The target is aspartate 1-decarboxylase from Bacteroidota, the enzyme that converts aspartate to beta-alanine. The site lies mainly along its C-terminal strands and loops, where hydrophobic side chains sit among glutamates.

Target sequence: MHHNILKAKIHTVRVTEANVKYKGSITIDEDLLDAAKIKKYEQLYINNASNGSRIMTYVLPGKRGSGEVCMNGGAALHAKEGDIVHVLAFCSLSDEELDKHIPLVVFTDENNHIESIEEYL

The binder is a nanobody, with this starting sequence: QLQLVESGGGLVQAGGSLRLSCTASGSAATMGWFRQGPGKEREFVAVIMFETGRQYYVDSVKGRFTISRDNAKNTLYLQMNSLKSEDTAVYYCAARIRTLGGGKHYWGKGTRVTVSS

Computed backbone of the complex, before any changes:
Amino acid sequence: MHHNILKAKIHTVRVTEANVKYKGSITIDEDLLDAAKIKKYEQLYINNASNGSRIMTYVLPGKRGSGEVCMNGGAALHAKEGDIVHVLAFCSLSDEELDKHIPLVVFTDENNHIESIEEYL
Amino acid sequence: QLQLVESGGGLVQAGGSLRLSCTASGSAATMGWFRQGPGKEREFVAVIMFETGRQYYVDSVKGRFTISRDNAKNTLYLQMNSLKSEDTAVYYCAARIRTLGGGKHYWGKGTRVTVSS
């Protein structure tokens, strides 16, 4: 049996830009993606803590060290610059894989730089 | 309040090695290294999880840097090999103590590493 399980969370990042005219969905500083082990084009859920909106989208890598979190195209209708969002990645795990699985949480500072990486135990 | 004291910084030629140490006054849930290069913001380098022993690194240092710990001495290490000029920075030890409200984050004063070409 396979289960959809939380793989990683990037906790409380600030939206740096929202633009309906941009292509793609969400662009995130590649340092944050690497810390969370999130791949280019991976499916993400974005929970907006500022307005309660929740969307599913895919990710594009942003410039390393920039702190970029940009909501592009249709995703921009669900957030604005300055909103606080949580980024959630899920994976499909077999029953055998679950025993070894530990999700990661990336905490960021007010500039969206990594403050800590923790295991979600 | 947790106190963190770094040591081991210095001047080294490119391709060389240094080992940084950080001694903590008490126990933490995680400890790690950050660095701040000239004119740059502080960036994550490496962290070790004390419960599982797992290690996480920024991509630019993978294969060159190794984080480790000595729990008996409350000491964190960063072995830096194959140093590049881009590694020039003040290196900060950081620790996080879990609390019911999330956690509290502590920083050392930093140790300077200069890599000459």
């Amino acid at each position: 049996m396979h289960h959809n399980i939380l793989k990683a969370k990037i906790h409380t990042v600030r939206v740096t830009e929202a633009n309906v005219k941009y292509k793609g969905s969400i662009t995130i500083d590649e340092d944050l993606l690497d810390a969370a082990k999130i791949k280019k084009y991976e499916q993400l859920y974005i929970n907006n803590a500022s307005n309660g909106s929740r969307i599913m989208t895919y990710v594009l890598p942003g410039k390393r060290g920039s702190g970029e979190v940009c909501m592009n195209g249709g995703a921009a209708l669900h957030a604005k610059e300055g909103d606080i969002v949580h980024v959630l990645a899920f994976c499909s795990l077999s029953d055998e894989e679950l025993d070894k699985h530990i999700p990661l949480v990336v905490f960021t500072d007010e500039n969206n730089h990594i403050e800590s990486i923790e295991e979600y135990l | 309040q947790l106190q963190l004291v770094e040591s081991g910084g210095g001047l080294v030629q490119a391709g060389g090695s240094l080992r940084l140490s950080c001694t903590a006054s008490g126990s933490a849930a995680t400890m790690g290294w950050f660095r701040q290069g000239p004119g740059k913001e502080r960036e994550f380098v490496a962290v070790i999880m004390f419960e599982t022993g797992r290690q996480y690194y920024v991509d630019s240092v993978k294969g060159r840097f190794t984080i480790s710990r000595d729990n008996a001495k409350n000491t964190l290490y960063l072995q830096m090999n194959s140093l590049k000029s881009e590694d020039t920075a003040v290196y900060y030890c950081a620790a996080r103590i879990r609390t019911l409200g999330g956690g509290k984050h502590y920083w050392g004063k930093g140790t300077r590493v200069t890599v000459s070409s």

Numbering runs sequentially along each chain and follows no antibody scheme. Every structure and binding outcome here comes from computation, not experiment.

In the starting model, binder F44, V47 and M49 gather around target I117, while binder R96 pairs with target E118 and binder T52 and R54 reach target E119. Every edit is to the binder, and each mutant is built from and compared with the best design so far.

What does Y56I do, when the binder's tyrosine, just past CDR2, rests against target K37 and L104?

Result: The edit is predicted to improve binding and is carried forward. I56 touches target A35, L104 and I117, suggesting that a compact hydrophobic side chain suits this patch. Nearby, binder R54 loses its salt bridge to target E119, while the backbone at binder E51 and T52 gains hydrogen bonds to that residue.

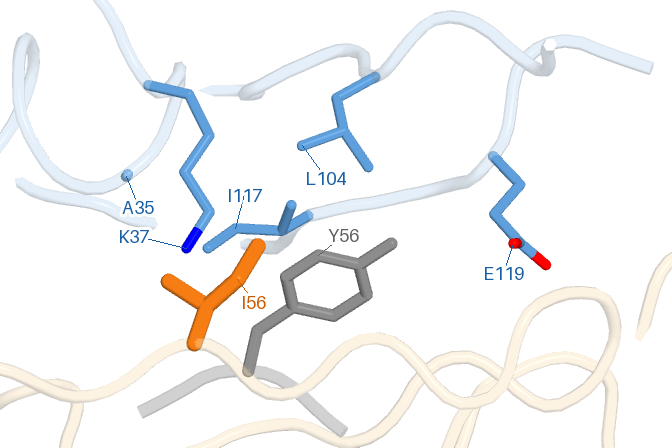
Y56I is shown with target A35, K37, L104, I117 and E119, the old side chain in gray, the new in orange and target residues in blue. Dashes in these pictures mark polar contacts in a single prediction; the discussion ignores those that don't recur across predictions.

What follows from M49V, Q55Y and I56L together? Binder M49, in CDR2, lies across target L104 and I117 to E119; Q55 grazes target K37; and I56 meets target A35, L104 and I117.

Result: Predicted binding is greatly reduced, and the edits are dropped. The mutant cannot be placed reliably on the target, so no contacts are available to explain the loss.

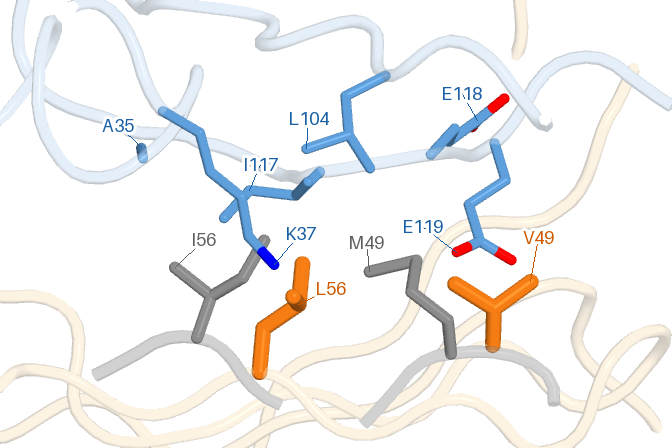
I56L and M49V are shown with target A35, K37, L104 and I117 to E119.

How do T30Q, R54N and I56Y fare? Binder T30, in CDR1, only brushes target I117 and E118. Binder R54 hydrogen-bonds to the target's I102 backbone and touches L104, and I56 occupies the hydrophobic patch.

Result: There is a predicted gain, and this mutant becomes the best design so far. Q30 hydrogen-bonds to target E118 and the I117 backbone. N54 and the restored Y56 both hydrogen-bond to target E119, with Y56 also covering L104 and I117. Neutral donors probably suit these glutamates, though no edit can be credited alone.

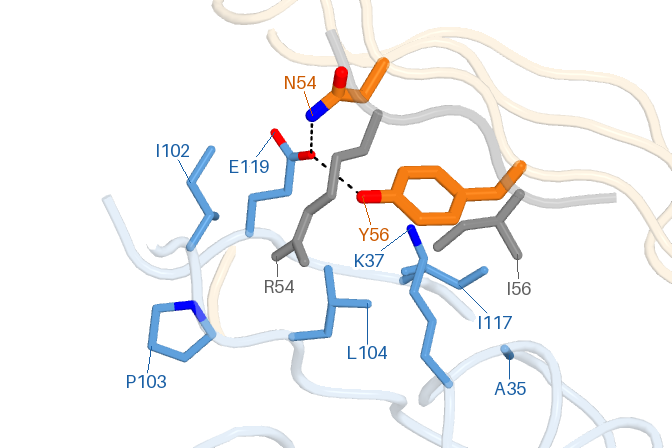
I56Y and R54N appear among target A35, K37, I102, P103, L104, I117 and E119.

What happens with L100R, which replaces a CDR3 leucine lying against target Y120?

Result: Predicted binding is essentially unchanged, and L100 stays. The arginine only skims target E118 and L121, forming no salt bridge. A positive charge merely near an acidic surface seems to add little.

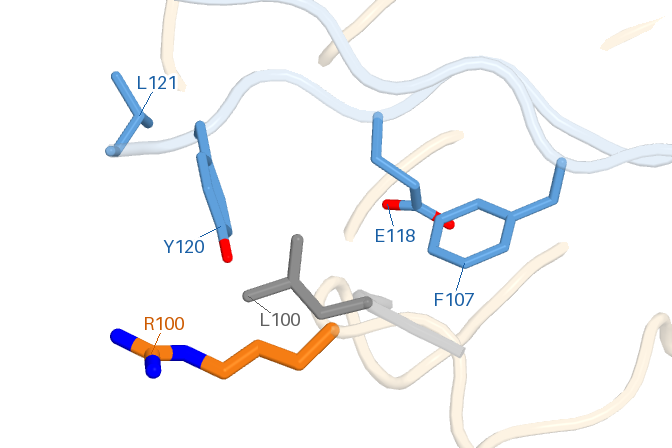
L100R is shown with target F107, E118, Y120 and L121.

What is the effect of E51W, Y56N and T99H? Binder E51 touches target L121, Y56 spans target L104, I117 and E119, and T99 in CDR3 leans on target E118.

Result: The combination brings a large predicted loss and is set aside. W51 contacts target E119 and L121, while H99 hardly reaches E118. N56 keeps target I117 and hydrogen-bonds to K37, but gives up L104 and E119. Losing the tyrosine's reach may matter, although the other edits could contribute.

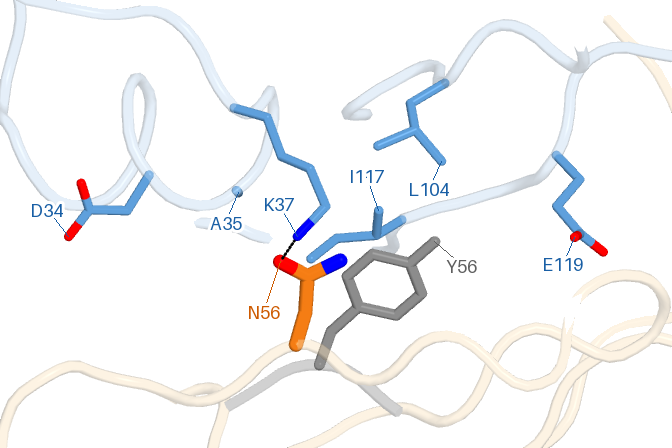
Y56N is shown with target D34, A35, K37, L104, I117 and E119.

What about M49Y alone, where the methionine sits against target I117 and E119?

Result: This edit is predicted to impair binding severely, so M49 remains. No dependable bound arrangement emerges. A rigid ring may fit this central position less readily than a flexible methionine.

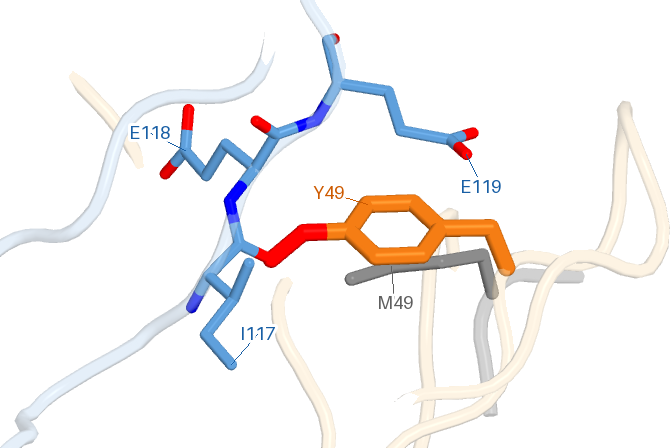
M49Y appears beside target I117, E118 and E119.

How does the charge reversal R96E play out? This CDR3 arginine touches target S116 and forms a salt bridge with E118.

Result: Predicted binding holds about level, and R96 is kept. E96 sits near the like charge of target E118, and binder Q30 loses its hydrogen bond to that residue. New contacts may compensate: binder M49 and the G101 backbone engage target E118, and binder F34 meets target E115.

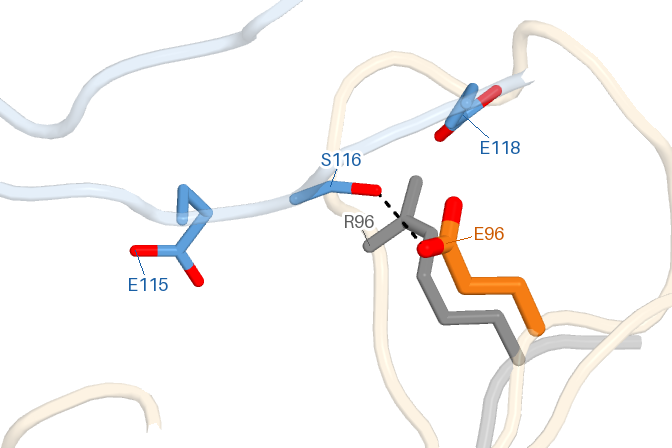
R96E is shown with target E115, S116 and E118.

What comes of N54F, R96Y and H105A? Binder N54 hydrogen-bonds to target E119, R96 pairs with target E118, and H105, late in CDR3, lies against target E115 and bonds to its backbone.

Result: The predicted loss is large, with no trustworthy model of the complex, and none of the edits is kept. Phenylalanine and alanine cannot make the side-chain hydrogen bonds they displace, which is one possible cause.

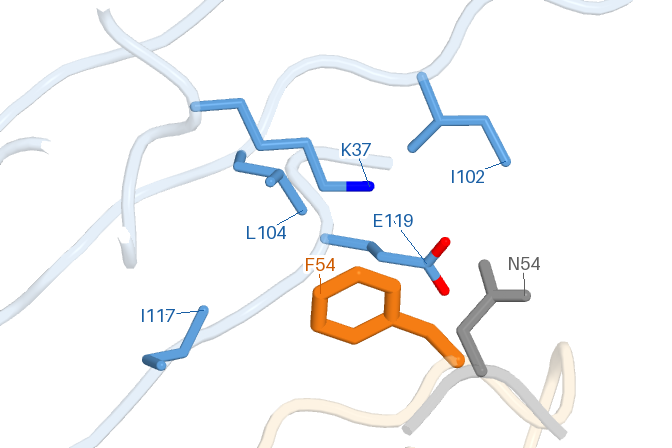
N54F is shown with target K37, I102, L104, I117 and E119.

What do Y56R, L100V and G101K do together? Binder Y56 contacts target L104, I117 and E119, while in CDR3, L100 touches target Y120 and G101 grazes target F107.

Result: Predicted binding is sharply reduced, and the mutant is discarded. Its placement is too uncertain to read contacts from. A charge at position 56 might sit poorly between the hydrophobic patch and target K37, but that edit is not isolated.

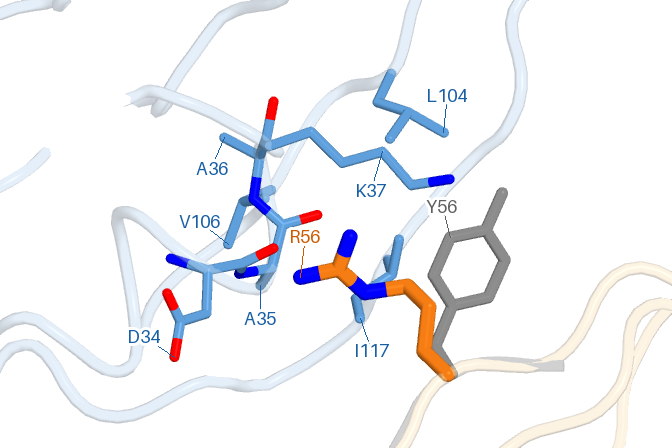
Y56R is overlaid on the earlier design's pose, with target D34 to K37, L104, V106 and I117.

How does T52V fare? This CDR2 threonine hydrogen-bonds to target E119 and nestles against both E119 and L121.

Result: A large predicted loss leaves T52 in place. The mutant has no reliable binding position. Valine has nearly the shape of threonine but lacks its hydroxyl, so the hydrogen bond to target E119 is probably important.

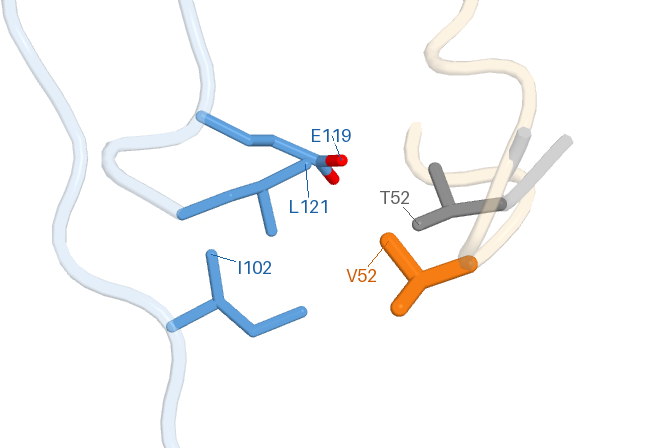
T52V appears with target I102, E119 and L121.

And T52N, which puts an amide in place of that same threonine beside target E119 and L121?

Result: The edit is predicted to impair binding and is not kept. N52 preserves the hydrogen bond to target E119 but loses the close packing. Binder Q30 also loses its bond to target E118, and M49 its contact with target I117. Threonine seems to supply both a donor and a snug shape, with valine's larger loss suggesting that the donor matters more.

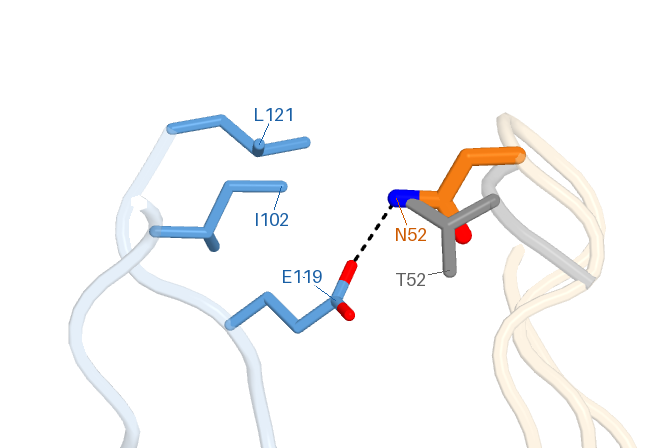
T52N appears with target I102, E119 and L121.

What happens with Q30Y, M49N and G101Y? Binder Q30 hydrogen-bonds to target E118 and the I117 backbone, M49 covers target I117 and E119, and G101 lies at the edge of target F107.

Result: Predicted binding falls steeply, and the best design so far stands. No convincing complex is modelled, leaving the cause open, though a short polar residue at 49 would plausibly cover target I117 poorly.

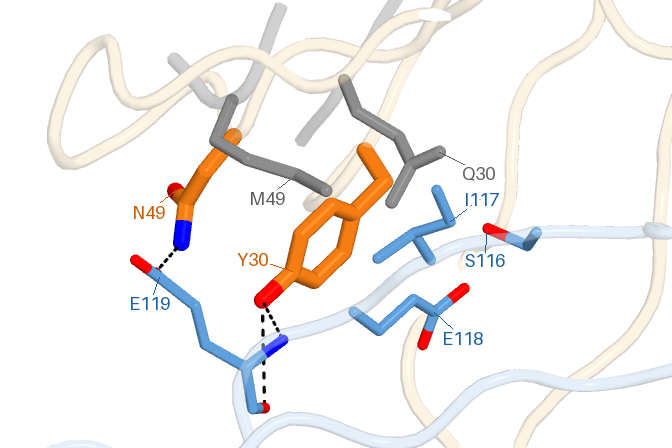
Q30Y and M49N are shown with target S116 to E119.

What is the effect of N54H, Y56E and H105N? Binder N54 and Y56 both hydrogen-bond to target E119, Y56 also covers target L104 and I117, and H105 holds target E115.

Result: Predicted binding is reduced, so these edits are left behind. E56 forms a salt bridge with target K37 and still touches I117, and N105 keeps the bond to the target's E115 backbone. However, neither H54 nor E56 hydrogen-bonds to target E119, which may cost more than the new charge pair returns.

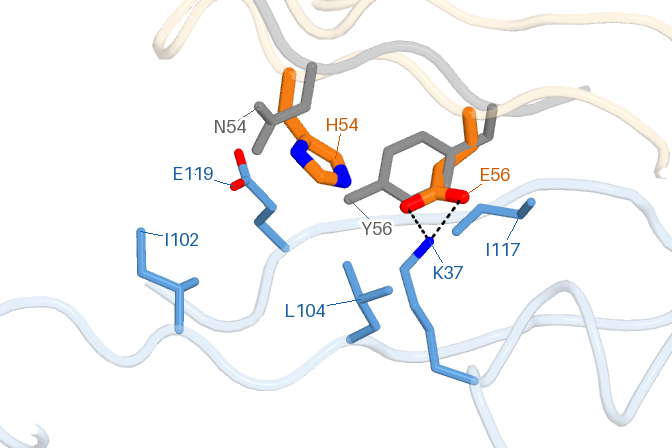
Y56E and N54H are shown with target K37, I102, L104, I117 and E119.

What does N54L do alone, replacing the asparagine that touches and hydrogen-bonds to target E119?

Result: It is predicted to impair binding greatly, and N54 stays. Leucine finds no lasting target contact. Other losses spread across the interface, including binder E41's hydrogen bond to target H113 and binder F44's packing on target I117. The polar link to E119 may help to seat the whole binder.

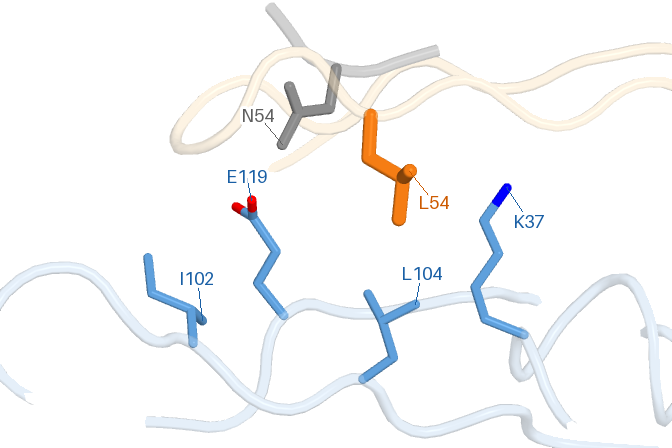
N54L is shown with target K37, I102, L104 and E119.

How do Q55T, L100G and H105T fare? Binder Q55 has no stable target contact, L100 rests on target Y120, and H105 touches target E115 and bonds to its backbone.

Result: There is no clear predicted gain or loss, and the edits are not adopted. Neither threonine holds the target, while the G100 backbone hydrogen-bonds to target E118. The old side chains appear dispensable, unless that new bond masks their loss.

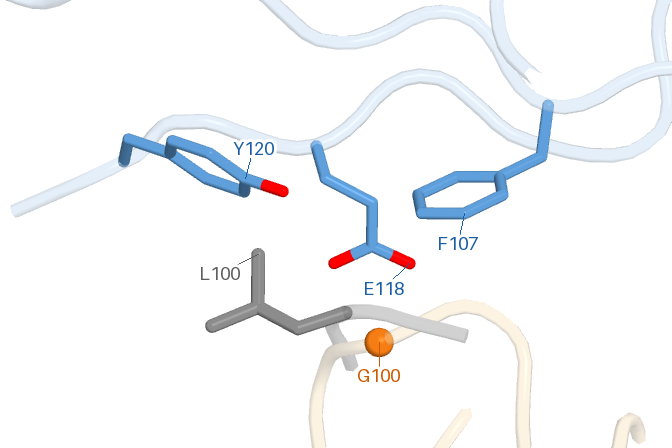
L100G appears with target F107, E118 and Y120.

What follows from Q30S, M49F and H105T? Binder Q30 bonds to target I117 and E118, M49 lies on target I117 and E119, and H105 meets target E115.

Result: The mutant shows a large predicted loss and is dropped. F49 lies along target I117 to E119, but S30 loses steady contact, T105 only brushes target S116, and binder Y56 leaves target I117. Since H105T was tolerated in the previous mutant, the short serine or the bulky ring is the likelier cause.

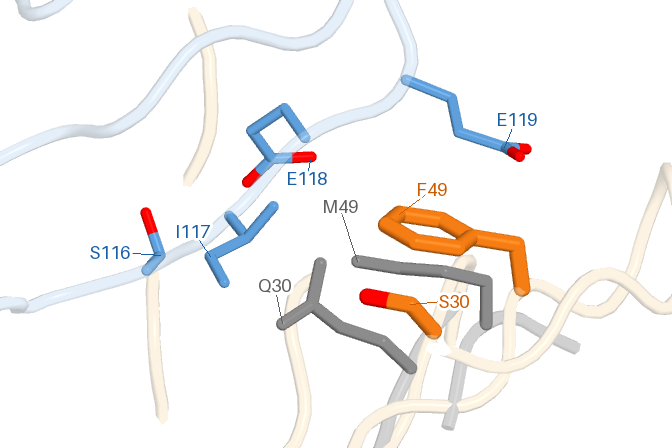
M49F and Q30S are shown with target S116 to E119.

What about Q30Y, M49Y and T99R? Binder Q30 and M49 together engage target I117 to E119, and T99 touches target E118.

Result: Predicted binding is greatly reduced, and the edits are rejected. Yet Y30 hydrogen-bonds to target E118, Y49 bonds to the target backbone from I117 to E119, and R99 touches target L121. These contacts do not explain the loss, although it agrees with the outcome of M49Y alone.

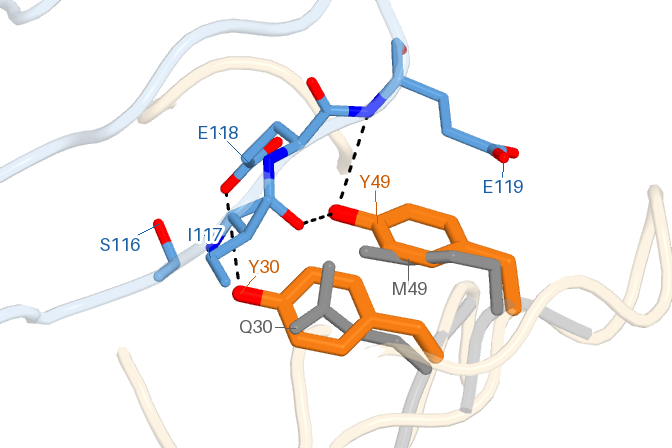
M49Y and Q30Y are shown with target S116 to E119.

What does G101K do by itself, where the CDR3 glycine just grazes target F107?

Result: Predicted binding is about the same, and G101 is retained. The lysine finds no steady partner, while binder L100 gains contact with target V105 and F107. This suggests that G101K alone does not account for the earlier loss alongside Y56R and L100V.

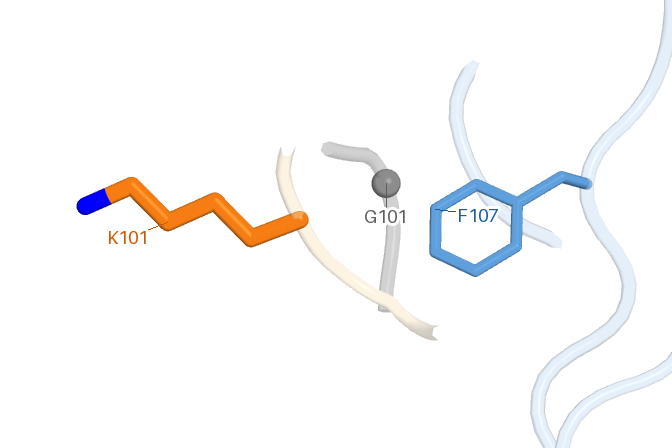
G101K is shown with target F107.

The best design overall is the mutant made with T30Q, R54N and I56Y: QLQLVESGGGLVQAGGSLRLSCTASGSAAQMGWFRQGPGKEREFVAVIMFETGNQYYVDSVKGRFTISRDNAKNTLYLQMNSLKSEDTAVYYCAARIRTLGGGKHYWGKGTRVTVSS

Because position 56 returns to tyrosine, it differs from the start only by T30Q and R54N. Together these give a large predicted gain over the starting design, with moderate confidence in the modelled interface.

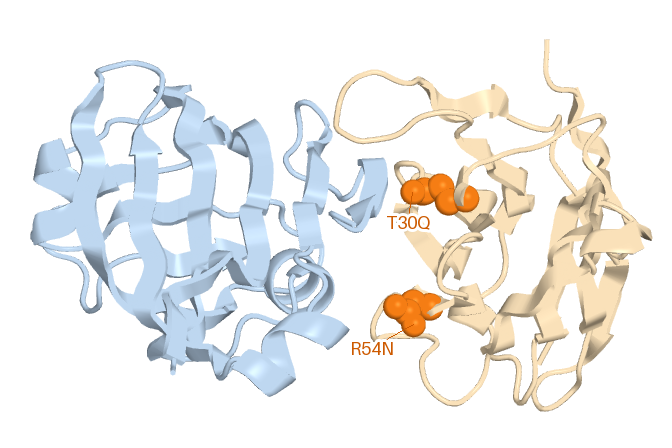
The whole final complex is shown with the target in pale blue, the binder in pale orange and side chains that differ from the start as orange spheres.

The predictions favor a binder that covers target L104 and I117 with hydrophobic groups and offers neutral hydrogen-bond donors to E118 and E119. Single edits give the clearest support to flexible M49 and to the small polar T52 and N54. Glutamine at binder position 30 reaches target E118 and the I117 backbone, though its contribution is never isolated. At 56, isoleucine is favored in the starting design, while tyrosine serves alongside Q30 and N54; both cover target L104 and I117.

The predictions disfavor an aromatic ring at 49 and nonpolar replacements at 52 or 54. Mutants with a charged or small polar residue at 56 also lose predicted binding, though always with other edits present. Binder positions 55, 96, 100, 101 and 105 tolerate some changes, but adding positive charge at 100 or 101 brings no predicted gain. At this acidic site, well-placed hydrogen bonds and close fit appear to count for more than opposite charge.